A glutamate at the very end of the target sequence sits in a loop, on a site that joins helices to loops and carries several acidic side chains. The target is a DUF6247 family protein from Streptomyces, possibly just one domain of it, and the binder is a nanobody.

Target sequence: MVAHAAGSDSAVPSMPERTPKAMRAAIAEDAPHLLSDFDAHWKRAIGDTYDVGPVSAFLARWWCEFGIARDPELDAHVTELQHRAAEATDIAEAKALLDEVAKIRYSMRDLEPGE

Starting nanobody: EVQLVESGGGLVQPGGSLRLSCAASGRTVLISTMGWFRQAPGQEREFVALIRWYVGPTDYSDSAKGRFTISRDNAKNTVYLQMNSLKPEDTGVYFCAARRRRRRGFDYWGQGTQVTVSS

Computed backbone of the complex, before any changes:
């Protein structure tokens, strides 16, 4: 068999468990540029309020942000779509590009821990 | 979980063209790479082409370079193989395959579509 089919070995880290502690650890290790915003959001939404009610929504957001950020090719693709949308002069084109970004972000919710 | 369905195979004369399609469904968020492989009777399955799902880099076997083009349509979760200048040695069953993130090999496979190139 010819070894030509090997494409790149994936270095994409797995999705963590869906807890604040596991998410923070994954972000710190594999997407540290998100960590400051993650911590600020936690502080504002949960820490300063003494309210755990928002934890589910917090995790849902950061799950999707990490799902993209952990994958350099996907992150580059989303960044390019956003860049093109910001430069588009046609409103319909800009909306279509941002809708594609939103569709990608939404699809991240289908990932499970370990994937 | 991920299902792949090929179509577009058939009988064609040498020098002719065919376009294969592979529709992906199910948990397609798992896919990082799609590819095409082929197998002639009595032969081992061989690589033809691959494409990264989001970024778009492609790769081809030596026998496919210059004649075949792999492409994708994100909106339809579909990849295509445009095959031009077909030769009798291109005859075989063509399989669509997908590789998941964090996996080294292709672990989702379609059922295959027959391509026959004969005069």
């Amino acid at each position: 068999m010819v070894a030509h089919a090997a494409g790149s070995d994936s270095a994409v880290p797995s999705m963590p468990e869906r807890t604040p502690k596991a998410m923070r650890a994954a972000i710190a290790e594999d997407a540290p540029h998100l960590l400051s915003d993650f911590d600020a959001h936690w502080k504002r939404a949960i820490g300063d309020t003494y309210d755990v009610g928002p934890v589910s929504a917090f995790l849902a957001r950061w799950w999707c942000e990490f799902g993209i950020a952990r994958d350099p090719e996907l992150d580059a693709h989303v960044t390019e779509l956003q860049h093109r949308a910001a430069e588009a002069t046609d409103i319909a084109e800009a909306k279509a590009l941002l809708d594609e970004v939103a569709k990608i972000r939404y699809s991240m919710r289908d990932l499970e821990p370990g994937e | 979980e991920v299902q792949l369905v090929e179509s577009g195979g058939g009988l064609v004369q040498p020098g002719g063209s065919l376009r294969l399609s592979c529709a992906a469904s199910g948990r397609t968020v798992l896919i990082s790479t799609m590819g095409w492989f082929r197998q002639a009777p009595g032969q081992e399955r061989e690589f033809v082409a691959l494409i990264r799902w989001y970024v778009g880099p492609t790769d081809y076997s030596d026998s496919a370079k210059g004649r075949f083009t792999i492409s994708r349509d994100n909106a339809k979760n579909t990849v295509y193989l445009q095959m031009n200048s077909l030769k009798p040695e291109d005859t075989g069953v063509y399989f669509c395959a997908a590789r998941r993130r964090r996996r080294r090999g292709f672990d989702y496979w379609g059922q295959g579509t027959q391509v026959t190139v004969s005069s």

All structures and binding outcomes here come from computation, not measurement. Numbering runs sequentially along each chain, with no antibody scheme. Each step edits the nanobody and is compared with the reference, the best design so far.

## Step 1: M34V and R101S

Problem: M34 in CDR1 has no steady contact with the target. R101 in CDR3 forms a salt bridge with target D71 but lies near the like charge of target R70. What do M34V and R101S do together?

Solution: The variant underperforms in silico and is dropped. It has no reliable modelled pose, so there are no new contacts to read. Losing the bridge may matter, but so may the change at 34.

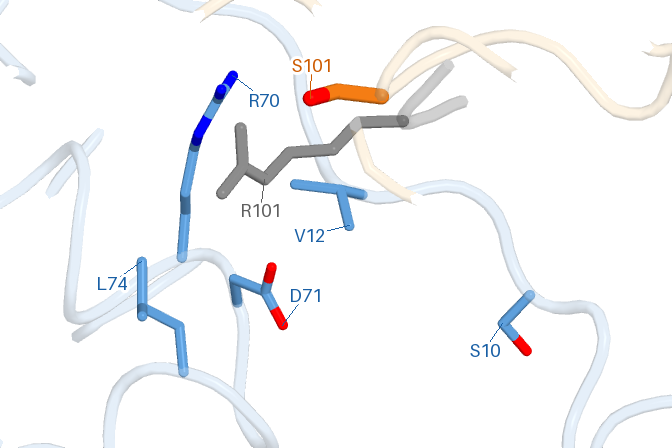
R101S near target R70 and D71, with the old side chain gray, the new one orange and target residues blue. In every panel, a dashed line is a polar contact in that particular model; some don't hold up in repeat predictions, and the text doesn't count them.

## Step 2: R52N, Y54H and R101L

Problem: In CDR2, R52 pairs with target E73, while Y54 rests against target L74 and H77. R101 pairs with target D71. How does the combination of R52N, Y54H and R101L fare?

Solution: It ranks lower, with no dependable placement, and the reference stands. Removing positive charges from an acidic surface while shrinking a ring could be costly, though no single edit can be blamed.

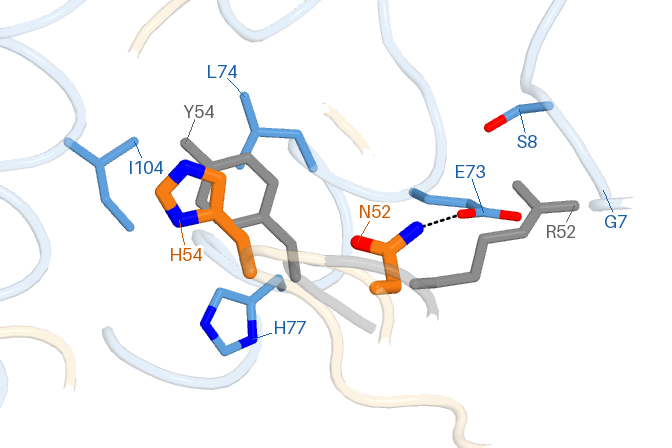
Y54H and R52N near target E73, L74 and H77.

## Step 3: V55I

Problem: V55 in CDR2 touches target E73. What does the extra carbon of V55I bring?

Solution: The edit is predicted to be neutral and is not kept. I55 touches target A76 and H77 instead, and nanobody S32 gains a hydrogen bond to target D9. These contacts appear to be worth about as much as the old ones.

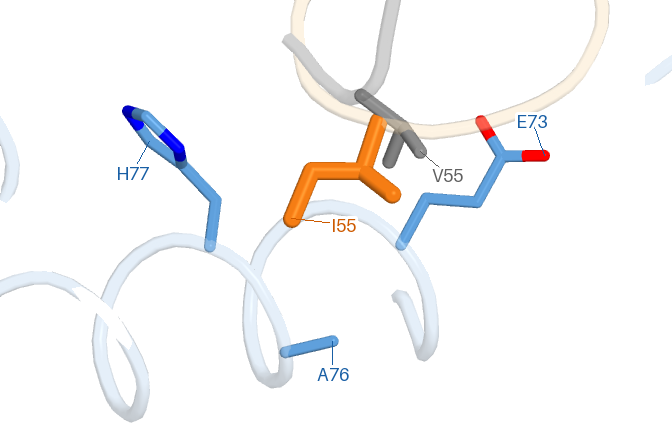
V55I beside target E73, A76 and H77.

## Step 4: R27A, Y54L and R101F

Problem: R27 in CDR1 hydrogen-bonds to the backbone of target D110 and forms a salt bridge with target E115. Y54 meets target L74 and H77, and R101 pairs with target D71. What follows from R27A, Y54L and R101F?

Solution: The set is predicted to impair binding and is discarded. Its position on the target is uncertain. None of the new side chains can form a salt bridge, a plausible cost shared across separate parts of the site.

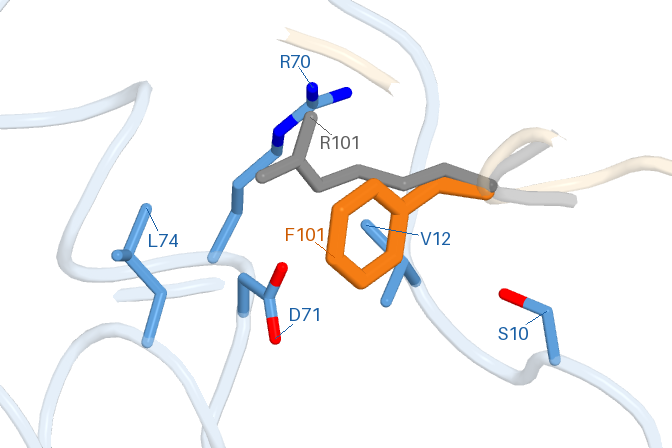
R101F near target R70 and D71, overlaid on the earlier design's pose.

## Step 5: R27Y

Problem: R27 engages both the backbone of target D110 and the carboxylate of target E115. What happens with R27Y alone?

Solution: This edit is predicted to be severely damaging, and R27 stays. No trustworthy pose emerges. Tyrosine can donate a hydrogen bond but lacks arginine's charge and flexible reach, which this end of the target probably favors.

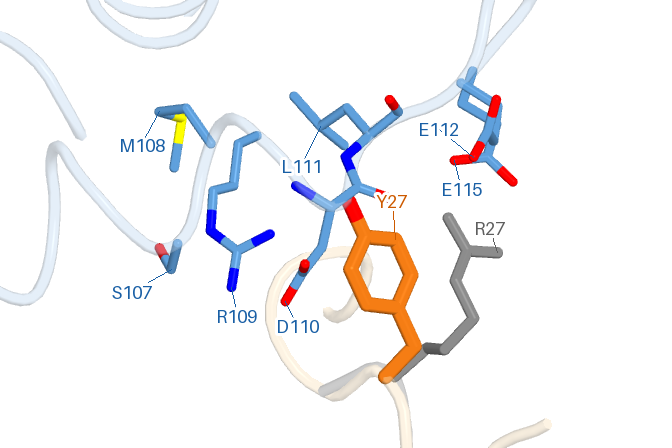
R27Y near target D110 and E115, overlaid on the earlier design's pose.

## Step 6: D59N, R99Y and R101I

Problem: D59 in CDR2 grazes target H4. R99 in CDR3 hydrogen-bonds to the backbone of target A6 and touches target G7, and R101 pairs with target D71. Where do D59N, R99Y and R101I leave the design?

Solution: It ranks far lower, cannot be placed with confidence and is set aside. The lost arginines are likelier causes than the marginal D59, but the edits are not separated.

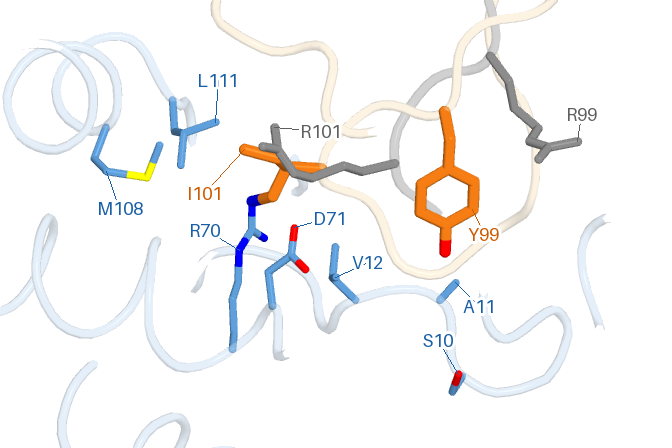
R101I and R99Y, shown with target V12, R70 and D71.

## Step 7: L30Y

Problem: L30 in CDR1 lies against target E115. How does L30Y, a larger ring with a polar tip, compare?

Solution: Tyrosine underperforms in silico, so the reference is unchanged. Without a settled pose, contacts cannot tell us why.

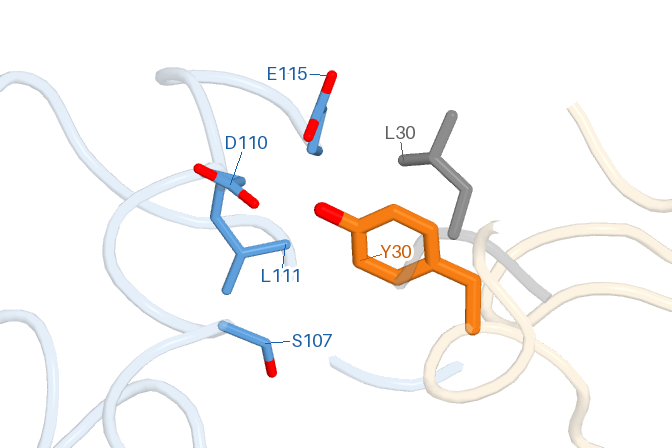
L30Y near target S107, L111 and E115.

## Step 8: L30I, R99N and F106W

Problem: L30 touches target E115, R99 binds the backbone of target A6, and F106 in CDR3 just brushes target A5. What is the effect of L30I, R99N and F106W?

Solution: Together they are predicted to be deleterious and are not retained. The binding geometry is unresolved. Asparagine may be too short to replace R99, although the reshaped hydrophobic side chains could equally be responsible.

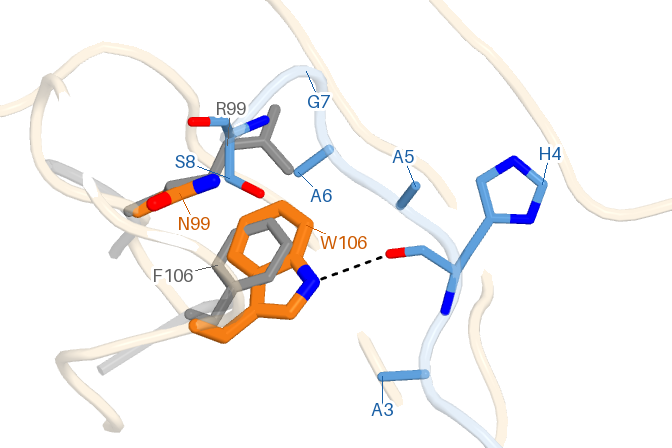
R99N and F106W beside the target stretch from A3 to S8.

## Step 9: R101S and R104K

Problem: R101 pairs with target D71, and R104 in CDR3 leans on target D9 and forms a salt bridge with it. What do we expect of R101S with R104K?

Solution: The pair ranks lower, without a credible pose, and is dropped. Lysine keeps the charge but offers fewer hydrogen bonds than arginine. R101S also appears in step 1, which makes it a suspect without isolating it.

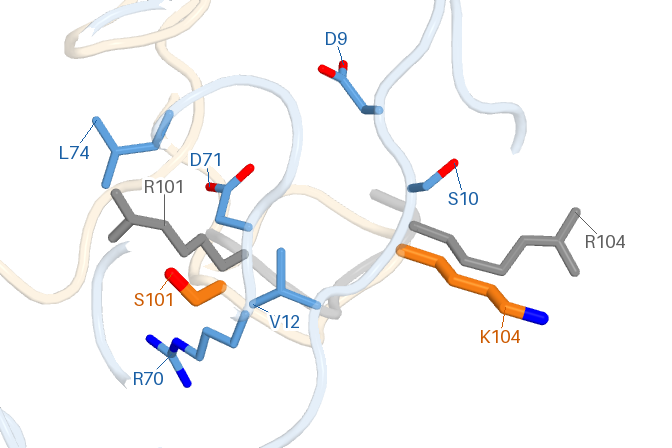
R101S and R104K near target D9, R70 and D71.

## Step 10: L30F

Problem: L30 still rests against target E115. What does L30F, a wholly nonpolar ring, do here?

Solution: It is predicted to improve binding and becomes the reference. F30 settles against target S107, M108 and L111. Elsewhere, nanobody N74 meets target H77, R99 gains a salt bridge to target D9, and V29 leaves target L111. R102 replaces R101 as the charge near target R70.

The ring probably covers the methionine and leucine better than L30 could. Tyrosine differs only by a hydroxyl, so step 7 may reflect the cost of burying that polar group.

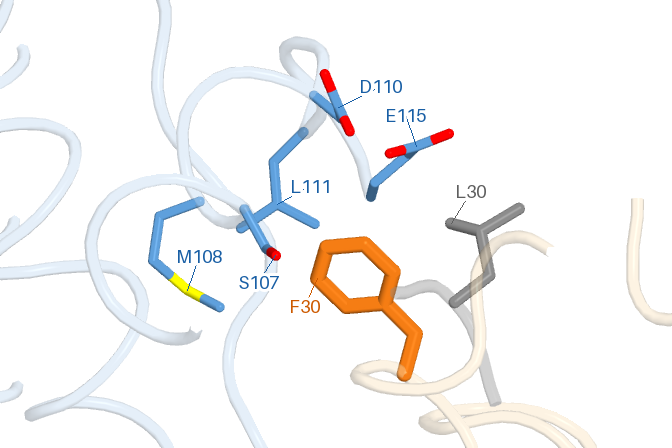
L30F among target S107, M108, L111 and E115.

## Step 11: R27H, V29F and R99Y

Problem: R27 holds target D110 and E115, and V29 in CDR1 now touches target S107. R99 hydrogen-bonds to the backbone of target A6 and G7 and pairs with target D9. How do R27H, V29F and R99Y perform?

Solution: They underperform heavily in silico and are rejected. No pose is well supported. The result agrees with step 5 on the value of R27, but crowding at 29 or the loss of R99 could contribute.

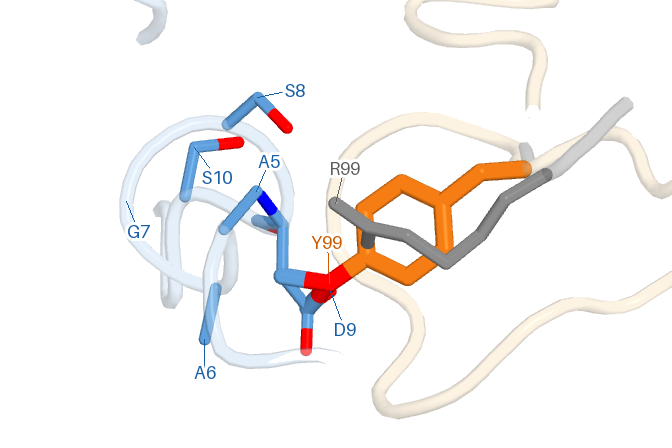
R99Y near target A6, G7 and D9.

## Step 12: S32K, V55I and R101V

Problem: S32 in CDR1 has no steady partner, V55 touches target E73, and R101 now forms salt bridges with target D71 and E73. What comes of S32K, V55I and R101V?

Solution: The combination is predicted to be beneficial, and all three edits carry forward. K32 forms salt bridges with target D9, D71 and E73, V101 contacts target V12, and I55 reaches target A76 and H77. Nanobody N74 loses target H77.

Lysine seems to take over the acidic cluster, freeing position 101 for a nonpolar contact. The earlier variants that remove R101 have no such replacement charge. Credit still belongs to the set, although V55I alone made little difference in step 3.

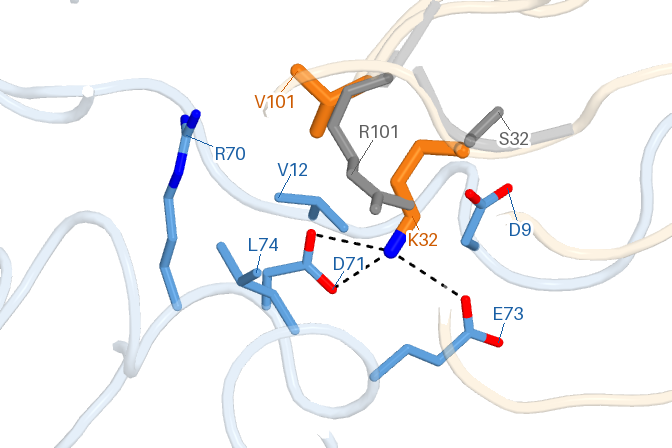
R101V and S32K near target D9, V12, D71 and E73.

## Step 13: P57L and G105D

Problem: Neither P57 in CDR2 nor G105 in CDR3 steadily touches the target. Do P57L and G105D make a difference?

Solution: The variant outperforms the reference in silico and replaces it. Neither new residue makes a steady contact, while I55 shifts from target A76 toward E73. Replacing proline and glycine may alter loop shape, but the contacts do not explain the gain.

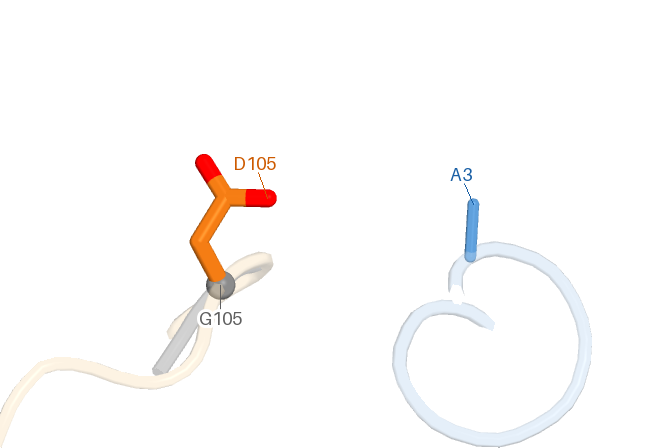
G105D, shown with target A3.

## Step 14: R100L

Problem: R100 sits in the arginine-rich CDR3 without a steady target partner. What does R100L change?

Solution: The edit is predicted to be advantageous and is kept. L100 has no steady contact either, so any explanation is indirect. Removing an unpaired charge might ease repulsion within the loop.

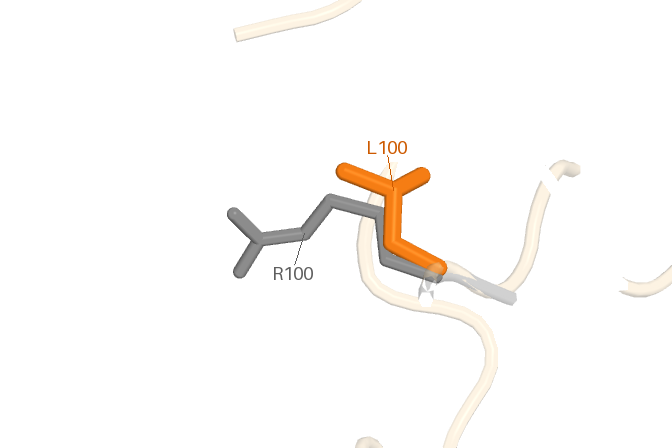
R100L, with no target residue close enough to draw.

## Step 15: F30L

Problem: F30 covers target S107, M108 and L111. With the other edits in place, what does F30L do?

Solution: Leucine ranks lower, and F30 remains. L30 only skims target L111 and E115. Nanobody V29 loses target I104, while L50 picks up target H4 and R102 moves away from target R70. As in step 10, the broader ring appears to suit this patch better.

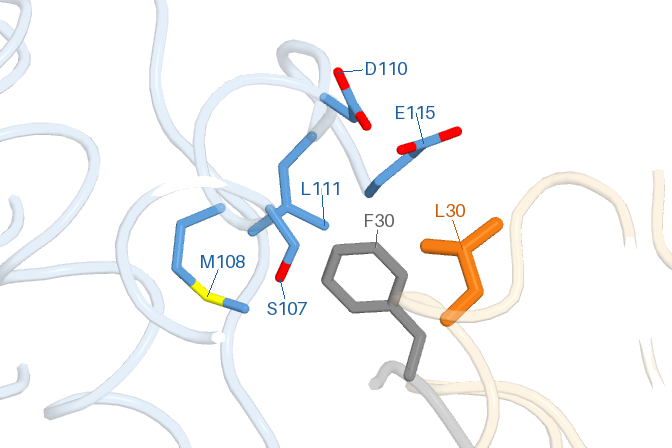
F30L near target S107, M108, L111 and E115.

## Step 16: V29K

Problem: V29 nestles against I104 and S107 on a target helix. How does the long, charged side chain of V29K fare?

Solution: It is predicted to impair binding sharply and is discarded. The complex has no convincing pose. Lysine probably brings charge to a spot suited to a compact nonpolar group, with target K103 and R105 nearby.

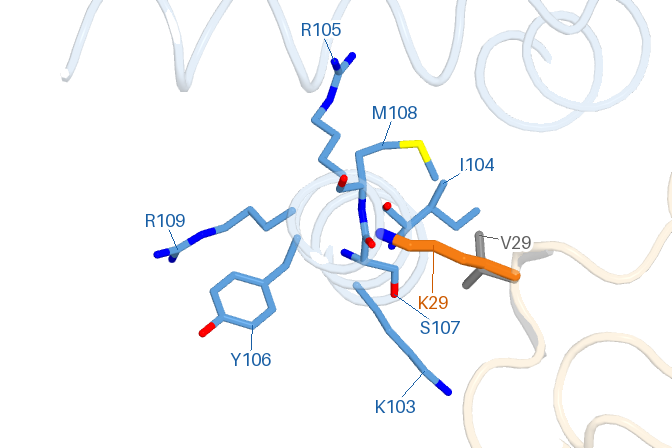
V29K near target K103, I104, R105 and S107, overlaid on the earlier design's pose.

## Step 17: Y54H and R102Q

Problem: Y54 spans target E73, L74 and H77. R102 in CDR3 hydrogen-bonds to the backbone of target V12 and lies along V12, P13, S14 and E115, though close to target R70. What results from Y54H and R102Q?

Solution: The pair is predicted to be strongly deleterious, and the reference holds. The pose is again uncertain. Shorter side chains likely give up more contact than relief from R70 repays, but their separate shares are unknown.

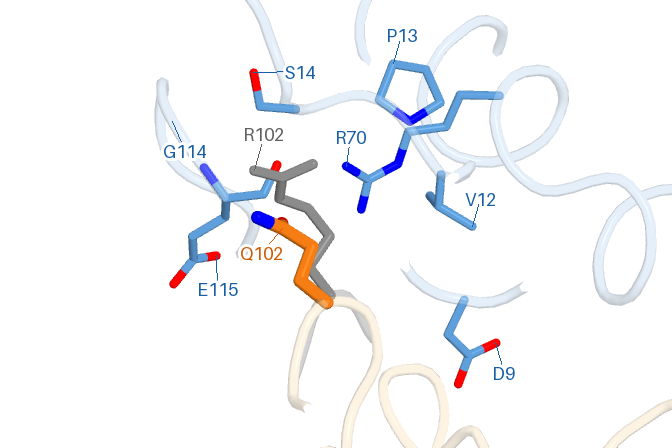
R102Q near target V12, P13, S14 and R70, overlaid on the earlier design's pose.

## What the target asks of a binder

The best design is that of step 14, carrying L30F, S32K, V55I, P57L, R100L, R101V and G105D. It ranks far higher than the start, and its interface is predicted with confidence.

Final nanobody: EVQLVESGGGLVQPGGSLRLSCAASGRTVFIKTMGWFRQAPGQEREFVALIRWYIGLTDYSDSAKGRFTISRDNAKNTVYLQMNSLKPEDTGVYFCAARLVRRRDFDYWGQGTQVTVSS

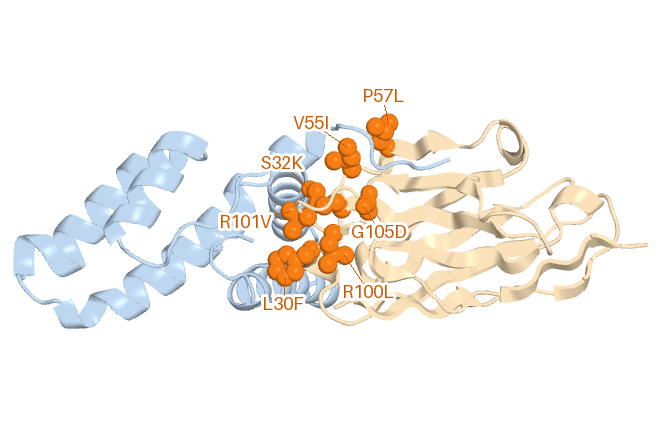
The final complex, with the target pale blue, the binder pale orange and side chains that differ from the start as orange spheres.

The predictions favor a CDR1 with arginine at 27 for target D110 and E115, a compact nonpolar residue at 29 for target I104 and S107, and phenylalanine at 30 for target S107, M108 and L111. These positions have the clearest support, since each is tested by single edits.

Other preferences rest on combined edits and modelled contacts. Target D71 and E73 appear to want positive partners, supplied by K32 and R52. Y54, I55 and framework N74 cover the target helix from E73 to H77. V101 and R102 hold the target loop around V12, and F106 meets target A3. The edits at 57, 100 and 105 accompany predicted gains without steady contacts of their own.

The predictions argue against tyrosine at 27 or 30 and lysine at 29. More tentatively, they discourage shortening Y54 and R102 together, or stripping positive charge from the face that meets the target's acidic cluster without supplying it from another position.